Student: The target is a DUF2703 domain-containing protein from a Thermoproteota archaeon: MVSGKRGDLHAYSGTSCRFNTPHRKDKKEYWSINHMSAKVSVYYTPECPADEFLKELRETLSEAGISYEIEEIVLVSDDEAVEHKVLGVPTVRINGVDVDPNFEDKGIYKAACTRLYKWKGGVYSFPPKEMILEALKRLGVQK

The starting minibinder is: QMSIEDILRLVEAAASKFPNVEVELYEDGNIYLIMRDKNGNPQRIPIFGAKAYRDASEEEREKTRRELLDMLQRLFDWLVDEDQ

This is the structural model for those sequences.
Amino acid sequence: MVSGKRGDLHAYSGTSCRFNTPHRKDKKEYWSINHMSAKVSVYYTPECPADEFLKELRETLSEAGISYEIEEIVLVSDDEAVEHKVLGVPTVRINGVDVDPNFEDKGIYKAACTRLYKWKGGVYSFPPKEMILEALKRLGVQK
Amino acid sequence: QMSIEDILRLVEAAASKFPNVEVELYEDGNIYLIMRDKNGNPQRIPIFGAKAYRDASEEEREKTRRELLDMLQRLFDWLVDEDQ
């Protein structure tokens, strides 16, 4: 059982509304802020550590102006890769969806440092910043 | 049973098919591919970790070799597709 996640980035839930106006504009704005949130999952192994990427990821998500939570998952076996349906590491997901728009789940799951990213004429060992930013827009987290 | 030198020769042979791919070997035995994007900026891609390989059992070394070959094949398929 995994229970160590801090999920309380939505800290503004206790605001009371005492206005009797027929239009509830204030609740609309509050609700809109809560819809700009992302759970970002980063899967890696000790052999391909994510320290620098995680630092850059936090900067990217903060620049996007969204509420976010980063979940780090360290895989130590191929059985864990099967359980999480990970086709090599590093793997990055936003709300459970892979950030690479060209990702195909071919069903070959491995906890190996063999995942590469192709983006606009370049090859990268982690998702480049622009790929993450476009994923936020594509997945409806950022408008 | 491939040594780290044998791994390097394999990587160099595979990379020699692509003029824009360079192979760097570091003193610790780690191997990187250097590939330039369309703007000429070098991208260093780590492809082989020597310490983990030296510390591994022969069964784990064989798995690592297969995974390296699979990764190289996929990478070079991308490069061929870009040239078409």
């Amino acid at each position: 059982m995994v229970s160590g996640k801090r999920g309380d980035l939505h800290a503004y839930s206790g605001t009371s509304c005492r206005f009797n106006t027929p239009h509830r504009k204030d609740k609309k704005e509050y609700w809109s802020i809560n819809h700009m949130s992302a759970k970002v999952s980063v899967y890696y192994t000790p052999e391909c550590p994510a320290d620098e990427f995680l630092k850059e990821l936090r900067e990217t998500l903060s620049e996007a102006g969204i509420s976010y939570e980063i979940e780090e998952i360290v895989l130590v076996s191929d059985d864990e890769a099967v359980e999480h349906k990970v086709l090599g590491v590093p793997t990055v997901r936003i709300n459970g969806v892979d950030v690479d728009p060209n990702f195909e789940d071919k069903g070959i799951y491995k906890a190996a440092c063999t995942r590469l990213y192709k983006w606009k004429g370049g090859v990268y060992s982690f998702p480049p910043k622009e790929m993450i930013l476009e994923a936020l827009k594509r997945l409806g987290v950022q408008k | 049973q491939m040594s780290i030198e044998d791994i390097l020769r394999l990587v160099e042979a595979a990379a020699s098919k692509f003029p824009n791919v360079e192979v760097e070997l570091y003193e610790d035995g780690n191997i990187y591919l250097i590939m330039r994007d369309k703007n000429g900026n070098p991208q260093r891609i780590p492809i082989f970790g020597a310490k983990a390989y030296r510390d591994a059992s022969e069964e784990e070394r064989e798995k690592t070799r297969r995974e390296l070959l699979d990764m190289l094949q996929r990478l070079f398929d991308w490069l061929v597709d870009e040239d078409q």

Where do they meet?

Tutor: The site spans target loop residues P46 to P49, helix residue E52, and the loops and strands from K110 to F126. The binder faces it mainly with its third helix and nearby strands. All structures and binding changes here are computed, and none is confirmed by measurement.

Student: The starting design is our first reference. Would I to L at position 45, with E to S at position 82, be a step backward?

Tutor: Yes, predicted binding worsens, so the reference stays. Binder I45 rests against target V123, and binder E82 forms a salt bridge with target K118. The variant has no reliably modelled placement, so neither edit can be singled out.

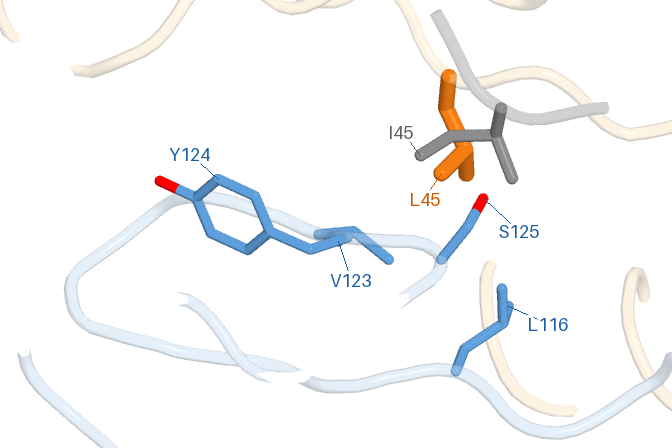
I to L at position 45 near target L116, V123 and Y124, with the old side chain gray, the new one orange and target residues blue. Here and below, any dashes link polar atoms that lie close in one sampled model; the description keeps to bonds found in a majority of the models.

Student: True or false: E to R at position 82 weakens binding.

Tutor: True, it is predicted to be weaker and is dropped. Again the placement is uncertain, but swapping target K118's acidic partner for a positive charge plausibly turns attraction into repulsion.

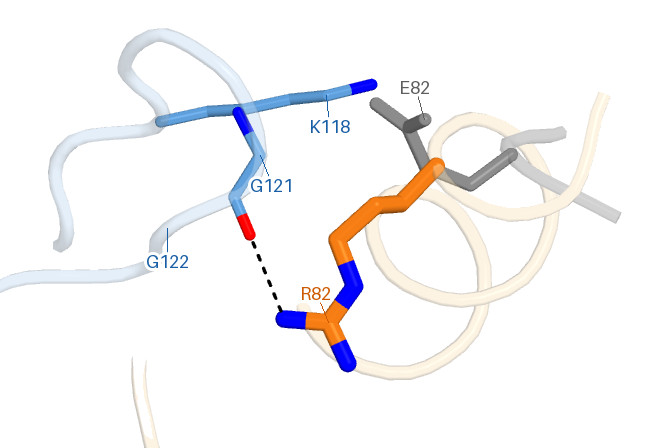
E to R at position 82 near target K118, G121 and G122.

Student: What happens with G to Y at position 49, M to K at position 71 and E to Q at position 82?

Tutor: Binding likely goes up, making this the reference. Binder Y49 lies against target C48 and P49, where glycine made no steady contact. Binder K71 keeps methionine's contact with target L116, trades T114 for C113, and hydrogen-bonds to the C113 backbone. Binder Q82 gives up the K118 salt bridge, so that pairing appears dispensable. The three edits share the credit.

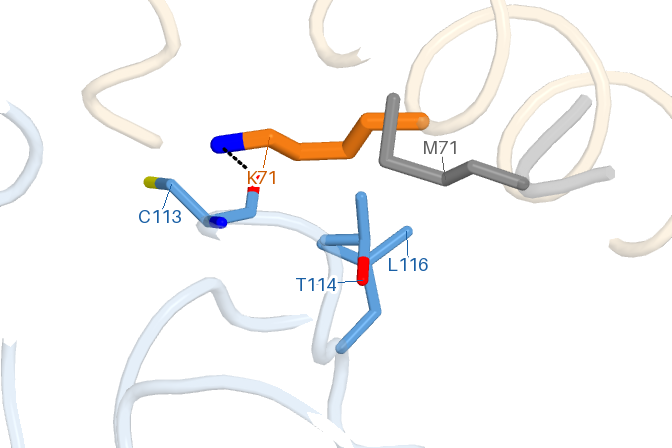
M to K at position 71 near target C113, T114 and L116.

Student: With D to E at position 70, would the binder hold on more firmly?

Tutor: Yes, more firmly in the prediction, and the edit is kept. Aspartate only grazes target T114, while glutamate packs against it and forms a salt bridge with target K110. The extra methylene probably supplies the reach.

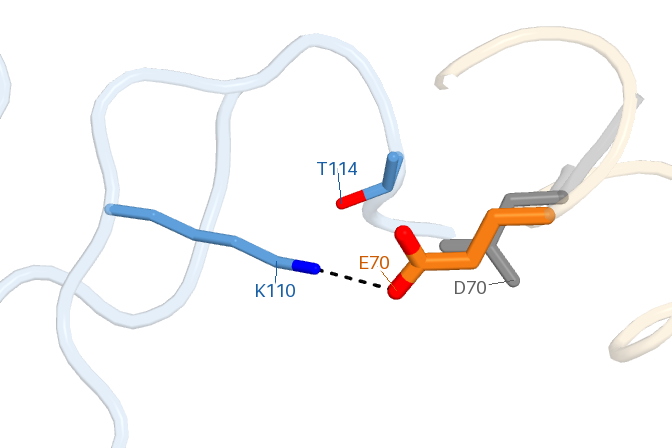
D to E at position 70 near target K110 and T114.

Student: If R to K at position 74 and W to F at position 78 were the only differences from the reference, would binding remain the same?

Tutor: No, it is expected to increase, and both carry forward. Binder K74 preserves arginine's hydrogen bond to the target T114 backbone. Binder F78 keeps target K118 and V123, leaves L116 and Y117, and gains G122. The smaller ring may fit better, though neither edit is isolated.

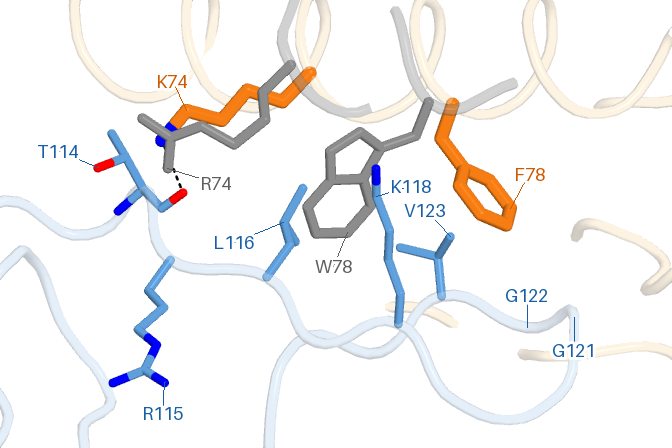
R to K at position 74 and W to F at position 78 near target T114, L116, K118 and V123.

Student: Assess whether Y to R at position 32, with D to E at position 81, damages binding.

Tutor: It doesn't; predicted binding improves, and the reference takes both. Binder R32 forms a salt bridge with target E52, which tyrosine hardly reached. Binder E81 pairs with target K118, where aspartate had no steady contact. Together they apparently outweigh the loss of binder E70's bridge to target K110.

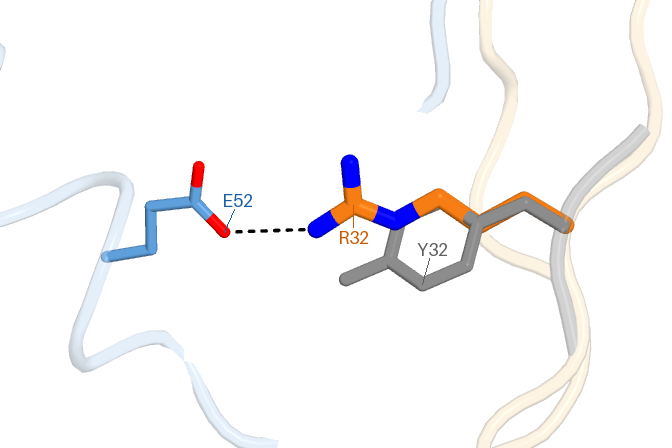
Y to R at position 32 near target E52.

Student: Would Y to E at position 26, with E to D at position 67, be a step backward?

Tutor: No, a predicted step forward, and both stay. Binder position 26 has no steady target contact either way. Binder D67 still sits against target A112 and T114 but loses a hydrogen bond to the C113 backbone. The binder E70 bridge to target K110 returns, though the edited residues' own contacts don't explain the gain.

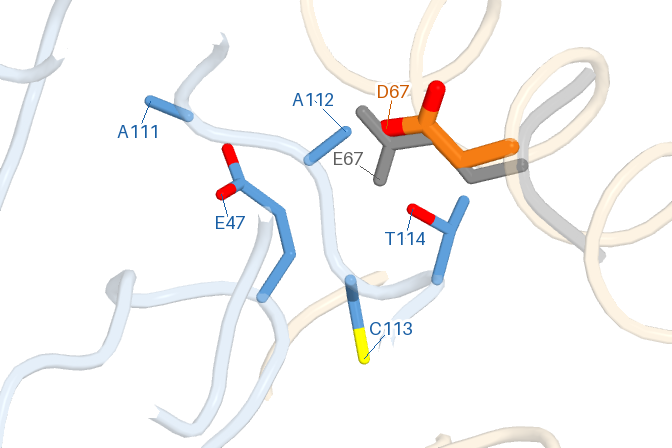
E to D at position 67 near target E47, A112, C113 and T114.

Student: True or false: D to R at position 37, with P to N at position 46, weakens binding.

Tutor: True, it is predicted to be far weaker, and both are discarded. In the reference, binder D37 brushes target G121 and G122, while binder P46 packs against target S125 and shares a backbone hydrogen bond with it. The variant cannot be placed with confidence, leaving the cause open.

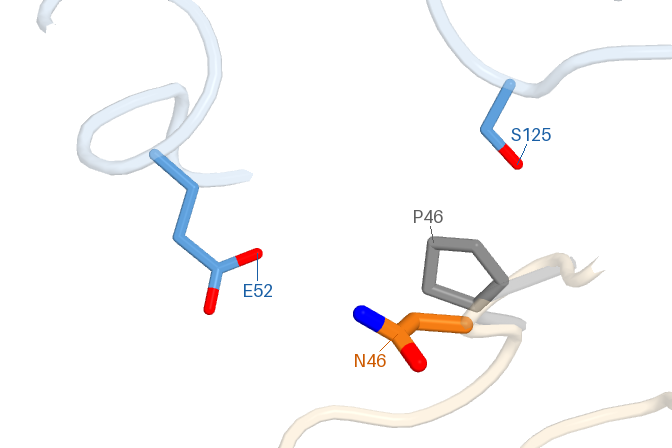
P to N at position 46 near target E52 and S125, with the variant laid onto the earlier design's pose.

Student: What happens with M to V at position 35 and L to V at position 75?

Tutor: Binding likely stays put, as does the reference. Both shorter side chains lose touch with target V123, although binder V75 still meets L116. Binder Q43 picks up V123, perhaps compensating. Binder R32's salt bridge also disappears without an evident net cost.

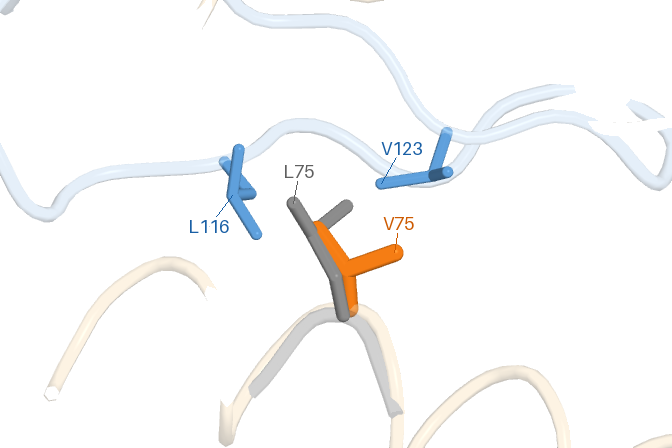
L to V at position 75 near target L116 and V123.

Student: With Y to R at position 49 and E to N at position 70, would the binder hold on more firmly?

Tutor: No, far less firmly in the prediction, so neither is kept. Binder R49 retains target P49 and gains a salt bridge with D51, but loses C48. Neutral binder N70 loses the bridge to target K110 and scarcely reaches T114. Binder P46 also parts from target S125. The new charge pair apparently cannot offset these losses.

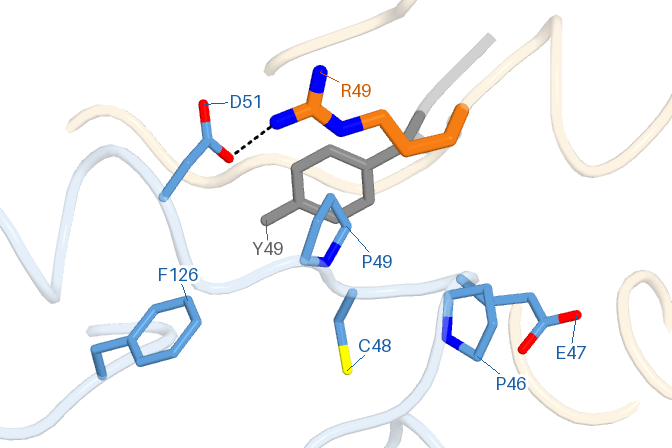
Y to R at position 49 near target C48, P49 and D51.

Student: If E to F at position 70 and K to R at position 74 were the only differences, would binding remain the same?

Tutor: No, it is expected to fall sharply, and the reference stands. Binder R74 keeps the hydrogen bond to the target T114 backbone. Binder F70 touches T114 but cannot form a salt bridge with K110, and binder L75 comes away from target L116 and V123. Either loss could contribute.

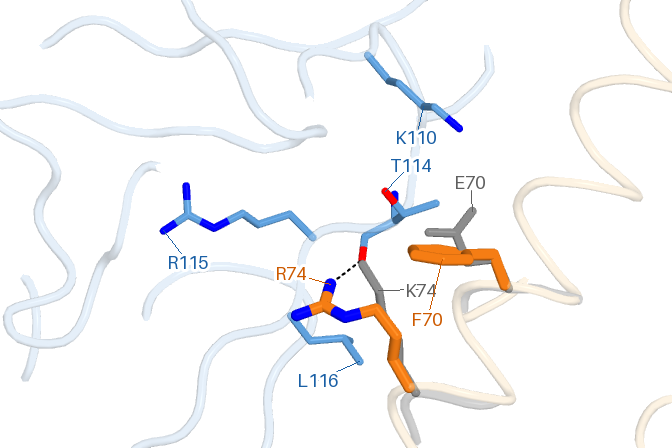
E to F at position 70 and K to R at position 74 near target K110, T114 and L116.

Student: Assess whether K to Q at position 71 damages binding.

Tutor: It does; predicted binding suffers, so lysine stays. In the reference it lies against target T114 and L116, whereas glutamine reaches only L116. The backbone bond from binder P46 to target S125 also goes. Lysine's length or charge may help seat the helix.

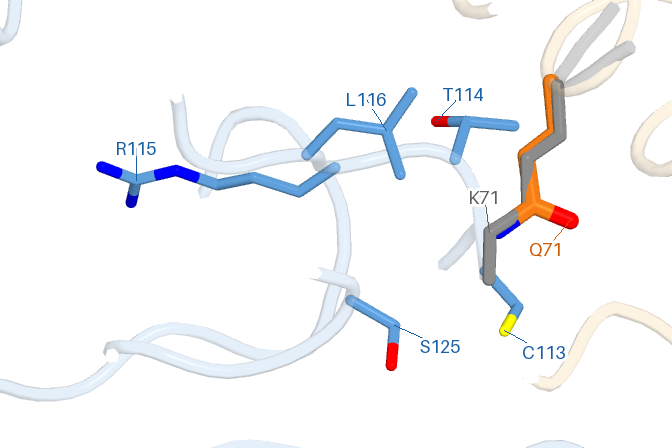
K to Q at position 71 near target T114, L116 and S125.

Student: Would Q to S at position 43 be a step backward?

Tutor: No, the prediction is more like standing still, and the reference is unchanged. Serine gives up glutamine's packing and hydrogen bond with target Y124 and merely skims V123, suggesting those contacts contribute little.

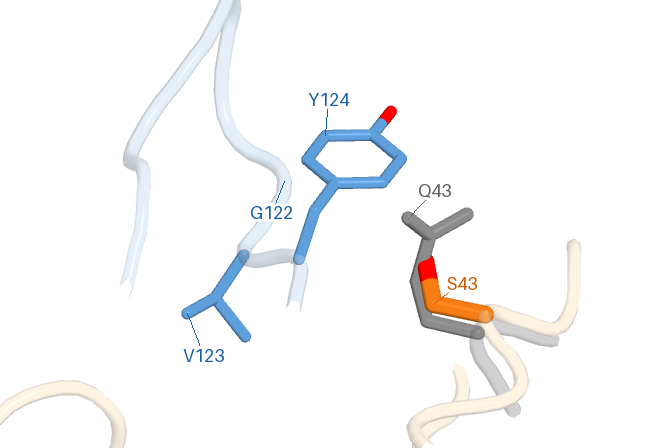
Q to S at position 43 near target V123 and Y124.

Student: True or false: F to L at position 48 weakens binding.

Tutor: False, it is predicted to be stronger and becomes the reference. Neither residue steadily touches the target, so the effect is presumably indirect. Target E47 gains a salt bridge with binder K63 and exchanges one acidic binder neighbor, E60, for another, D67. Binder P46 loses its backbone bond to target S125, so that bond seems optional.

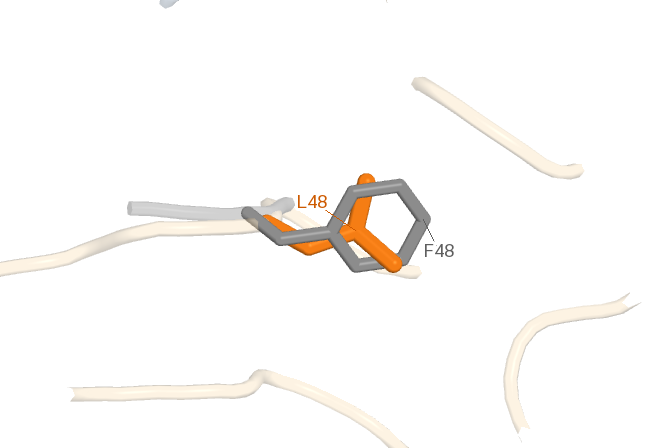
F to L at position 48, with no target residue close enough to be drawn.

Student: What happens with P to N at position 46 and E to W at position 81?

Tutor: Binding likely goes down, and both are dropped. Binder N46 keeps proline's contact with target S125 and restores the backbone bond, but binder W81 loses the bridge to target K118 and finds no steady partner. The bridge from binder K63 to target E47 also breaks. Both variants containing N46 fare worse, but each includes another edit.

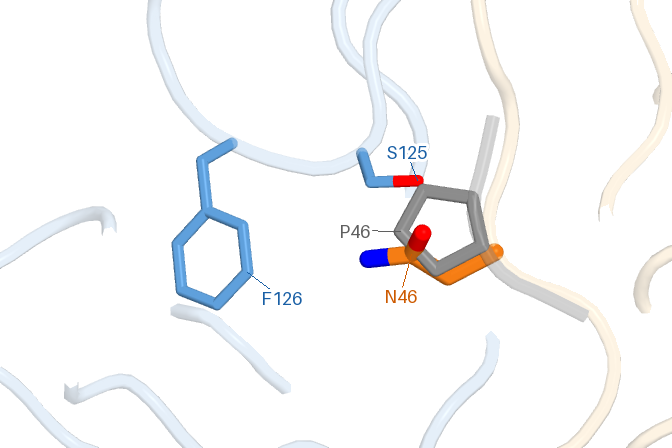
P to N at position 46 near target S125 and F126.

Student: With F to I at position 78, would the binder hold on more firmly?

Tutor: No, about as firmly as before in the prediction, so phenylalanine stays. Isoleucine loses target G122 but still covers K118 and V123, suggesting that a nonpolar side chain suffices without a ring.

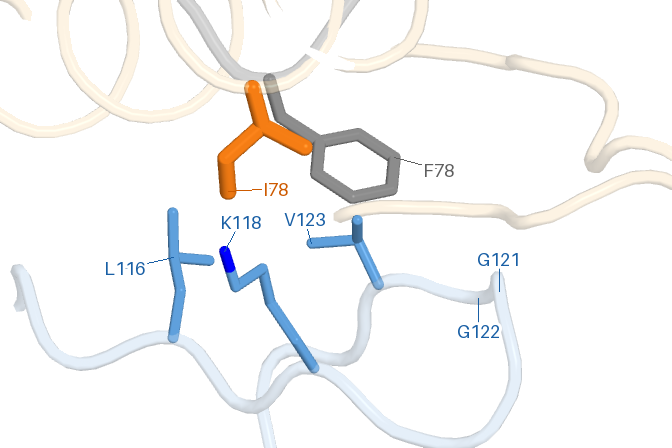
F to I at position 78 near target K118, G122 and V123.

Student: Which design is best overall?

Tutor: The reference established by F to L at position 48. It is predicted to bind far better than the start, with a confidently modelled interface: QMSIEDILRLVEAAASKFPNVEVELEEDGNIRLIMRDKNGNPQRIPILYAKAYRDASEEEREKTRRDLLEKLQKLFDFLVEQDQ

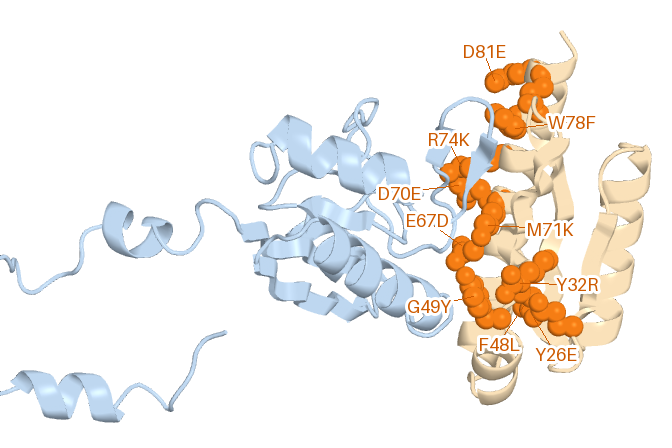
The whole final complex, with the target pale blue, the binder pale orange and side chains that differ from the start as orange spheres.

Student: What does this target want from a binder?

Tutor: The predictions favor nonpolar binder side chains at 75 and 78 over target L116, V123 and the stalk of K118, with some freedom in size. They favor glutamate at binder 70, reaching target K110, and lysine at 71, against L116. Leucine at 48 seems to help indirectly.

Other favored binder residues arrive only in combination: Y49 against target C48 and P49, K74 at the T114 backbone, R32 opposite E52, and E81 opposite K118. Binder position 43 appears tolerant.

The predictions argue against arginine at binder 82 and glutamine at 71. Less certainly, they discourage removing the acids at 70 and 81, or replacing binder P46 or Y49, even when the replacement adds a hydrogen bond or salt bridge.